# A nanobody against a YtxH domain-containing protein

The target was a YtxH domain-containing protein from Verrucomicrobiales.

Target sequence: MKVNPSGQQVDTMKNYTLTTILGASALALMITSCESPQEEVREEKVEMKADAMEDKADQVRKDAEKNADMKEEQADAVRDNTDNEGAADSIEDNADATRKQGEQKADQIEEQADEVRETE

Starting nanobody, numbered sequentially along the chain: QVQLVESGGGLVQAGGSLRLSCAASGLTFSNRLTGWFRQAPGKEREFVAAIGDDDFTVYADSVKGRFTISRDNSKNTQYLQMNSLKPEDTAVYYCAAKRNRGSSGGSSYFYWGQGTQVTVSS

Modelled complex:
Amino acid sequence: MKVNPSGQQVDTMKNYTLTTILGASALALMITSCESPQEEVREEKVEMKADAMEDKADQVRKDAEKNADMKEEQADAVRDNTDNEGAADSIEDNADATRKQGEQKADQIEEQADEVRETE
Amino acid sequence: QVQLVESGGGLVQAGGSLRLSCAASGLTFSNRLTGWFRQAPGKEREFVAAIGDDDFTVYADSVKGRFTISRDNSKNTQYLQMNSLKPEDTAVYYCAAKRNRGSSGGSSYFYWGQGTQVTVSS
């Protein structure tokens, strides 16, 4: 039996049943949603700044991965021109460190973006 | 046209020091893996040292602690400082630069210099 009791209608009706509770709570929600034009512009500027910082964090990750990939090719080149696996392994370990440093730096930028949203 | 020109080789007593130089034209050292290899008579070419575009360095175990690779990007020149030299270090030393800069299409080929002889006497 493929009867689907779908919650779509129920979810919609739940929202409207909240409106049957008329009182200070419903009025307070309407009042607190009304912001001045100057406050709306300030909040948009803060969010744009934080979003730009998060885009920078994403770019830091991408750059670290690109650099790490280049190091893996460098390790391969050492292997192909000598049988020194220790040197190639050392270069690959450095590629892994590059990825970790990029992730750590990106995480710091995202933490700073969170601070911007909370304090500005 | 790429050219790598080594200098600074010669005869030195055991325990002595030499500094090799390699000047490049036709490519830039600062944006790729570059390094030094050596070949003694009757032996295969051996890795000595390398420096990456972010200045990460790597050394063969046989030279670690005694040799130092460095680069002067303003002169497009790399160096190998060789200290505490041993007769086993006697070889022709070759400057090398990885042909491709990036990861796209990857190449294991190096450009090579002509080599400079280092001879360490007892």
């Amino acid at each position: 039996m493929k009867v689907n009791p779908s919650g779509q209608q129920v979810d919609t009706m739940k929202n409207y049943t909240l409106t049957t509770i008329l009182g200070a709570s419903a009025l307070a929600l309407m009042i607190t949603s009304c912001e001045s034009p100057q406050e709306e512009v300030r909040e948009e500027k803060v969010e744009m700044k934080a979003d730009a910082m998060e885009d920078k964090a994403d770019q830091v990750r991408k750059d670290a991965e690109k650099n790490a990939d280049m190091k893996e090719e460098q390790a391969d080149a050492v292997r192909d021109n000598t049988d020194n696996e220790g040197a190639a392994d050392s270069i690959e370990d450095n590629a892994d460190a590059t990825r970790k440093q990029g992730e750590q730096k990106a995480d710091q930028i995202e933490e700073q973006a969170d601070e911007v949203r909370e304090t500005e | 046209q790429v050219q790598l020109v080594e200098s600074g080789g010669g005869l030195v007593q055991a325990g002595g020091s030499l500094r090799l130089s390699c000047a490049a034209s036709g490519l830039t050292f600062s944006n790729r893996l570059t390094g030094w290899f050596r070949q003694a008579p009757g032996k295969e070419r051996e890795f000595v040292a390398a420096i990456g575009d972010d200045d990460f360095t790597v050394y063969a175990d046989s030279v670690k602690g005694r040799f130092t690779i460095s680069r002067d990007n303003s002169k497009n020149t790399q160096y190998l400082q060789m200290n505490s030299l041993k007769p086993e270090d006697t070889a022709v030393y070759y400057c090398a630069a990885k042909r491709n800069r990036g990861s796209s299409g990857g190449s294991s080929y190096f450009y090579w210099g002509q080599g400079t002889q280092v001879t360490v006497s007892s």

All structures and effects on binding described here were computed, not measured in a laboratory.

## The binder's CDR3 loop and CDR2 salt bridge

The first mutant, R32H+S108R, declined in predicted affinity from the starting design. Binder R32 had made no steady contact, but S108 had rested against target A77 and D80 and hydrogen-bonded to D80 and, through the backbone, N81. A long arginine may have fitted poorly in place of serine, although the mutant had no reliable pose to confirm this.

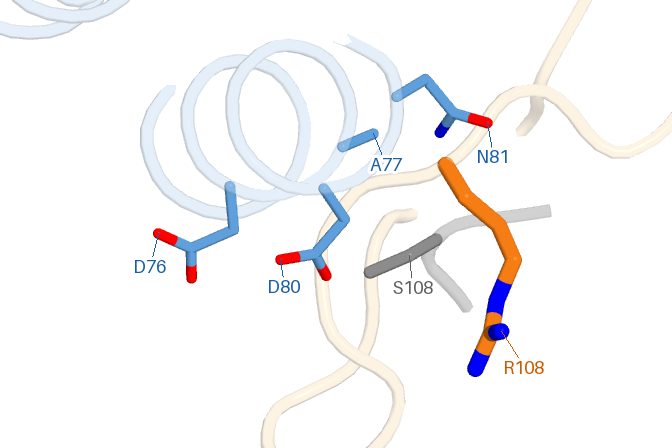
S108R overlaid on the earlier pose near target A77, D80 and N81, with the old side chain gray, the new one orange and target residues blue. Only one of the repeated predictions is pictured each time, with dashes for its possible hydrogen bonds; only those that persist from model to model count as bonds in the text.

Under D53F+G102D+S103R+F110Y, predicted affinity moved downward. Binder F110 had packed against target A77 and N81, whereas the other three residues had only grazed the surface around target M70. Tyrosine added a hydroxyl that might have been costly to bury, but the mutant could not be placed with confidence, and any of the four substitutions could have been responsible.

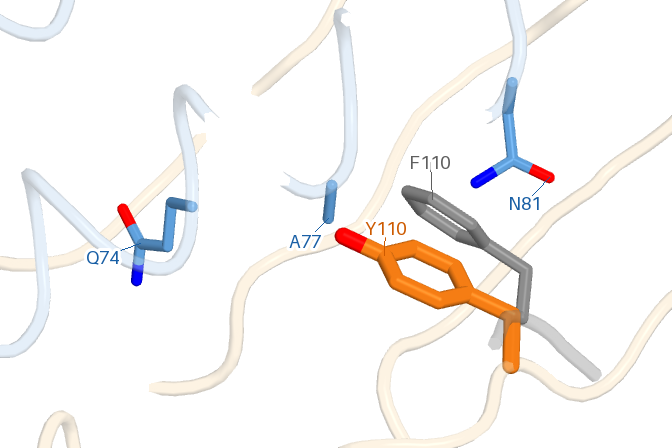
F110Y overlaid on the earlier pose near target Q74, A77 and N81.

When D54L+S103R was modeled, the complex was destabilized, and its geometry became uncertain. Binder D54 had formed a salt bridge with target K71, which an uncharged leucine could not replace. That loss was a plausible cause, though S103R was not tested alone.

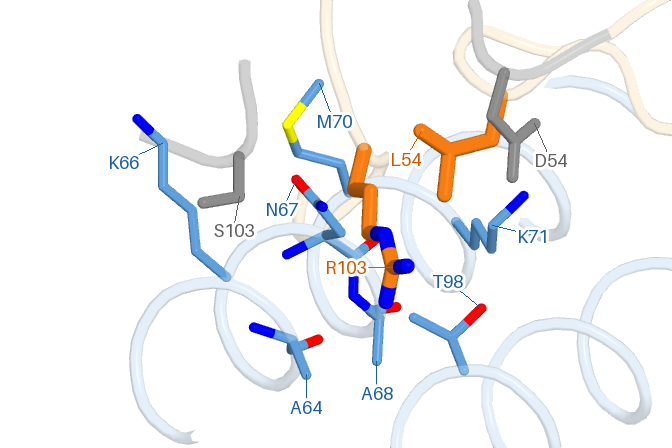
D54L+S103R overlaid on the earlier pose near target N67, M70 and K71.

## CDR2 and CDR1 around target Q74

For G52L, predicted affinity improved greatly over the running best, until then the starting design. Binder G52 had made no steady contact, whereas leucine reached target Q74 and I91, probably filling a gap between two helical stretches. Neighboring binder D53 also gained packing and hydrogen bonds with target Q74. These gains apparently outweighed the contacts that binder R45, F56 and K98 lost with target N81, I91 and Q74, respectively. G52L was carried forward.

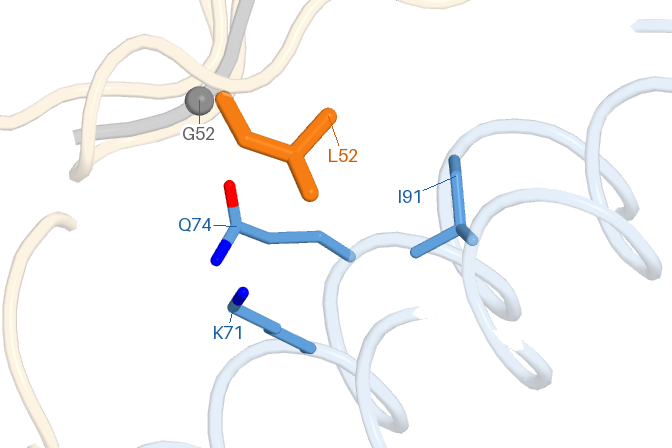
G52L with target K71, Q74 and I91.

Under L33V, predicted affinity moved sharply downward. Binder L33, in CDR1, had lain against target Q74, and the mutant found no dependable pose. Valine is also hydrophobic, but it is shorter and branches nearer the backbone, so reach and shape probably mattered here.

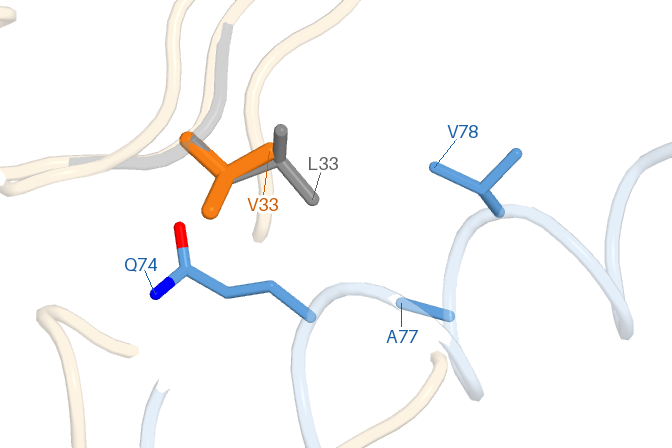
L33V overlaid on the earlier pose near target Q74, A77 and V78.

When L52T+D54G was modeled, the complex was strongly destabilized. The new contacts could not be established, but the old ones suggested two causes. A small, polar threonine could hardly match the packing of binder L52 against target Q74 and I91, and glycine offered no charge to pair with target K71.

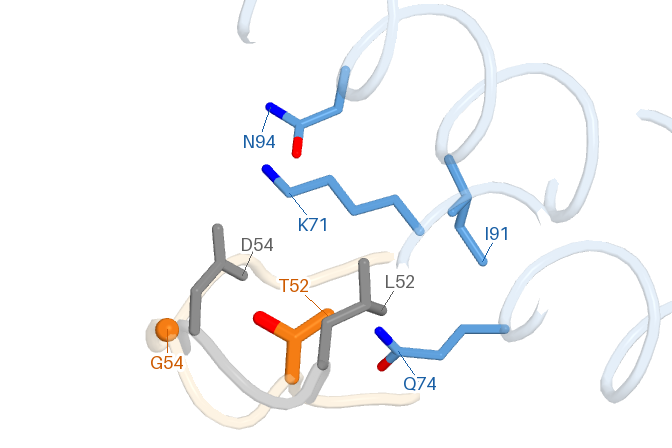
L52T+D54G overlaid on the earlier pose near target K71, Q74 and I91.

L52G+D54E showed a large decline in predicted affinity from the running best and had no well-defined pose. Glutamate preserved the negative charge that had faced target K71, on a longer side chain, while glycine undid the earlier gain at binder position 52. Losing that leucine could have explained the result alone, so tolerance for glutamate remained unknown.

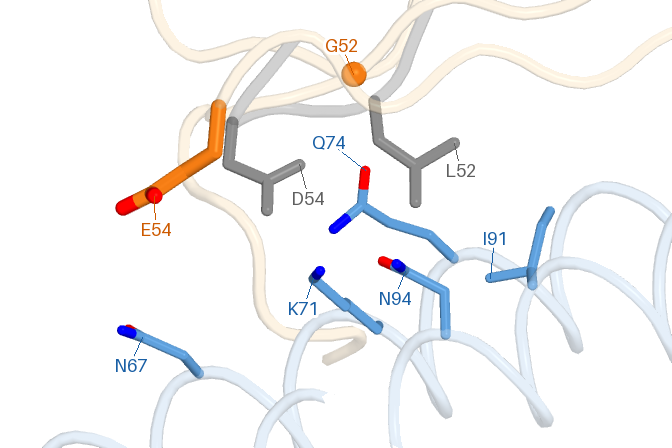
L52G+D54E overlaid on the earlier pose near target K71, Q74 and I91.

Under D54W+F56A+G102M+G106Y, expected affinity fell steeply. The mutant lacked both the charge that had paired with target K71 and the ring that had rested on target N94. It also put bulky side chains in place of two CDR3 glycines that had only brushed target M70 and E73, perhaps restricting the loop. Its placement was uncertain, and these effects could not be separated.

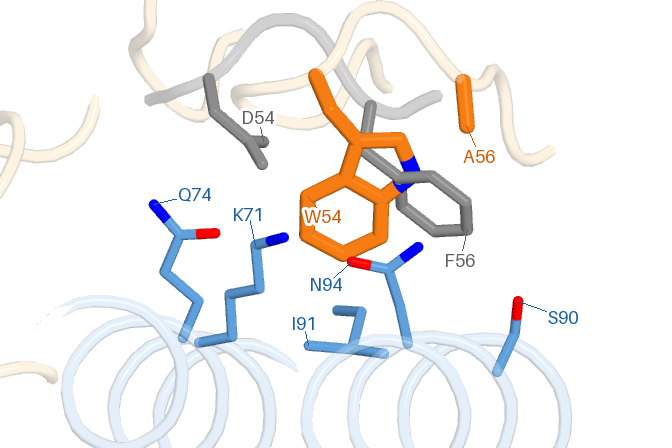
D54W+F56A with target K71, S90, I91 and N94.

## CDR3 along target E73 to N81

When K98F+N100P was modeled, the complex was stabilized. Binder K98 had touched only target A77, whereas phenylalanine covered E73, Q74 and A77. Binder N100 had lacked steady contacts, and proline barely reached target E73. The broad ring may have suited the helix surface, and proline may have stiffened the loop, but neither was tested alone.

Elsewhere, binder Y109 settled against target A77 and D80, and binder L33 gained a backbone hydrogen bond with target Q74. Binder D53 lost its own backbone bond to that glutamine, while binder L52 and F37 lost packing on target Q74 and N81, respectively. Both substitutions were carried forward.

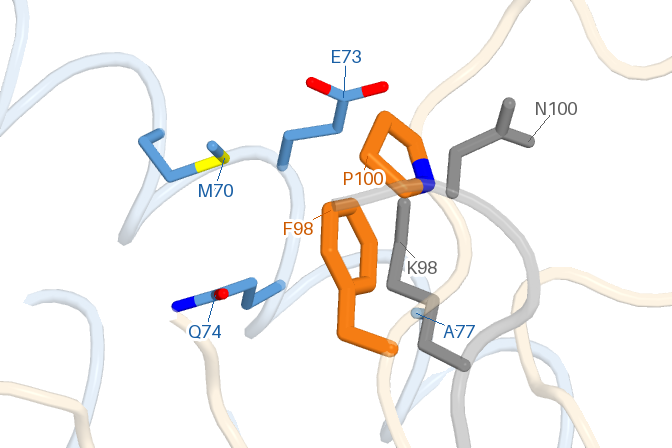
K98F+N100P with target M70, E73, Q74 and A77.

For F110L, predicted affinity declined from the running best. The binder's phenylalanine had spanned target A77, V78 and N81, but leucine kept only N81. Adjacent binder Y109 also lost its packing on target A77 and D80. In this setting, the smaller side chain seemed to support less contact along the helix.

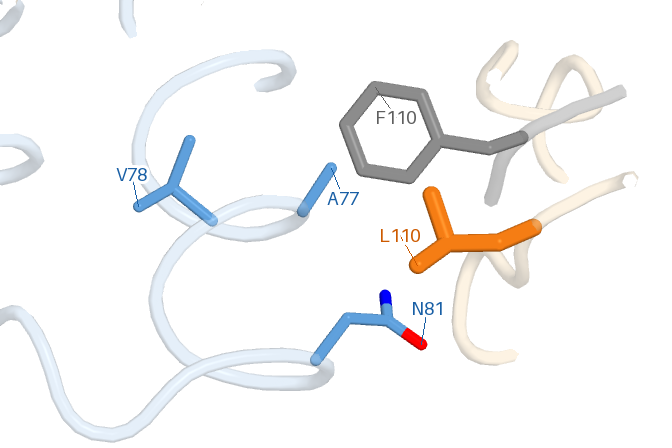
F110L with target A77, V78 and N81.

Under L33Y+D54G+Y109F+F110I, predicted affinity moved far downward, leaving no trustworthy pose. All four binder positions had touched the target: 33 at Q74, 54 at K71, and 109 and 110 around A77. Crowding by the new tyrosine and removal of the salt bridge were reasonable suspects, but no single cause was isolated.

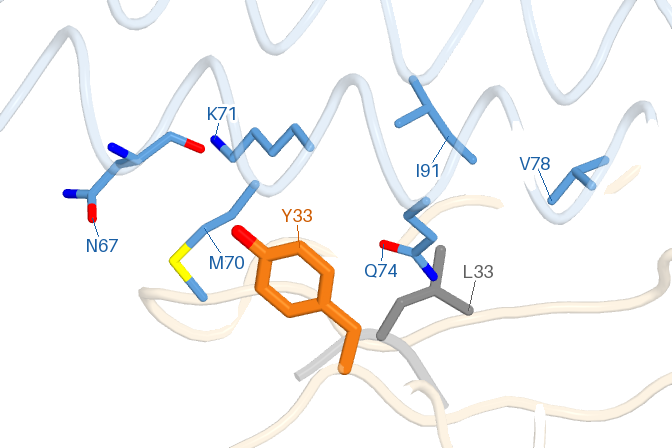
L33Y with target M70, K71, Q74 and V78.

When S103E+S104G+Y109S+F110L was modeled, the complex was stabilized, and all four substitutions entered the running best. Binder positions 103 and 104 made no steady contact before or after. Serine at 109 gave up tyrosine's contact with target D80, kept A77 and added a hydrogen bond to N81. Binder L110 lacked the ring's contact with target V78 but held A77 and N81, and binder F37 regained N81.

F110L had thus been unfavorable alone, yet belonged to a favorable combination. A small, polar neighbor may have let leucine fit better, although indirect effects from positions 103 and 104 remained possible.

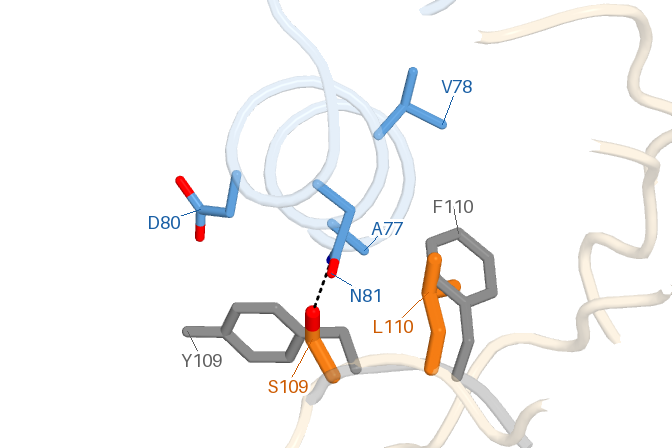
Y109S+F110L with target A77, V78, D80 and N81.

S109M+L110T brought a large decline in predicted affinity from the running best. Methionine made no steady contact where serine had touched target A77 and bonded to N81. Threonine formed its own hydrogen bond to target N81 but lost leucine's packing. Binder L33 also lost its backbone bond with target Q74, and binder F47 and F98 came away from target V78 and M70, respectively. A replacement hydrogen bond apparently could not compensate for this wider loosening.

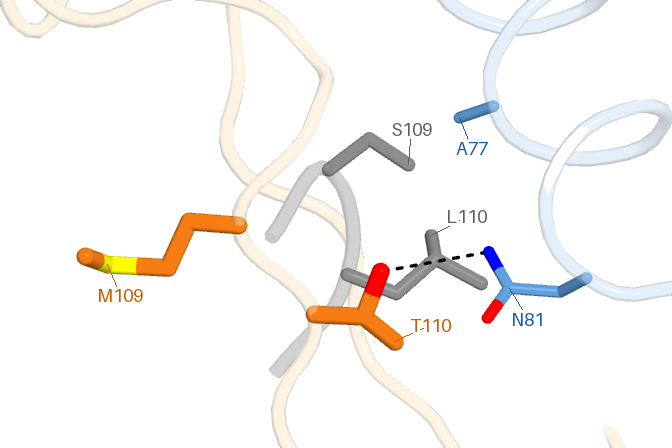
S109M+L110T with target A77 and N81.

## CDR2 along target A87 to N94

Under R32T+L52E+F56T+V58E, predicted affinity dropped sharply. Binder R32 had scarcely touched the target, but L52, F56 and V58 had together covered target K71, A87, S90, I91 and N94. Placing two carboxylates beside hydrophobic target I91 while removing an aromatic ring was probably costly, though no reliable pose emerged to show it.

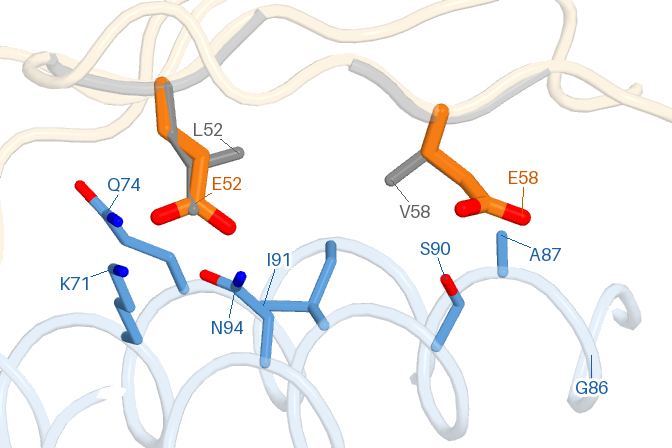
L52E+V58E overlaid on the earlier pose near target K71, A87, S90 and I91.

When V58H+L110F was modeled, the complex was destabilized. Histidine kept valine's contacts with target A87 and S90 and hydrogen-bonded to S90, but lost I91, which binder F56 picked up. Phenylalanine at 110 recovered target V78, while binder S109 lost its hydrogen bond to target N81. With gains and losses at both sites, the contacts did not settle the cause.

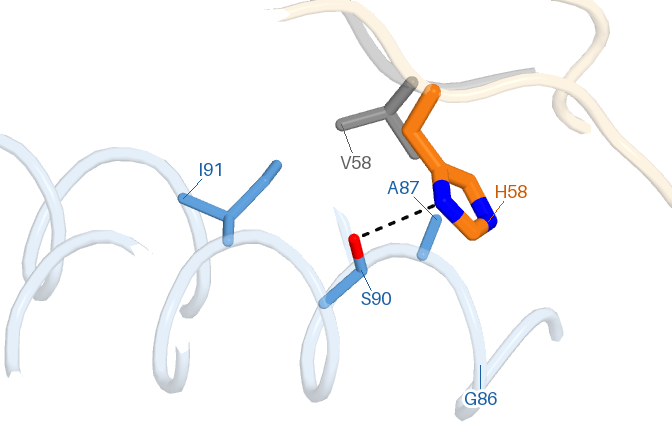
V58H with target G86, A87, S90 and I91.

## The interface as a whole

The overall best design carried G52L+K98F+N100P+S103E+S104G+Y109S+F110L. It was predicted to bind far better than the starting nanobody, with moderate confidence in its modeled interface.

Final sequence: QVQLVESGGGLVQAGGSLRLSCAASGLTFSNRLTGWFRQAPGKEREFVAAILDDDFTVYADSVKGRFTISRDNSKNTQYLQMNSLKPEDTAVYYCAAFRPRGEGGGSSSLYWGQGTQVTVSS

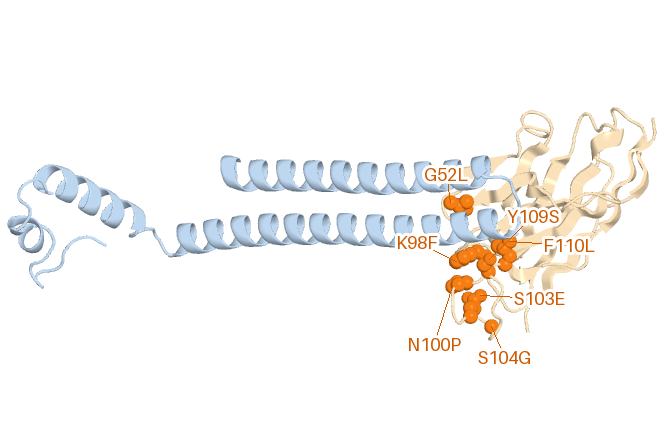
The final complex, with the target pale blue, the binder pale orange and side chains that differ from the start as orange spheres.

Against target K71 and the helix around I91, the predictions favored leucine at binder position 52, the only substitution to give a gain by itself. They also favored keeping acidic D54, aromatic F56 and small, hydrophobic V58, although these binder residues were changed only in combinations. Around target Q74, they favored leucine at binder position 33 and phenylalanine at 98, the latter together with proline at 100.

Near target A77 and N81, the favored binder paired a small hydrogen-bonding serine at 109 with leucine at 110, while phenylalanine did better at 110 when 109 was tyrosine. Binder framework residues F37, R45, F47 and W112, never varied, completed the interface around target N81 and the following loop.

The predictions disfavored shortening binder L33 to valine. They also went against combinations that removed the charge at 54, put glycine or polar side chains at 52, made 58 polar or charged, or gave up packing at 109 and 110.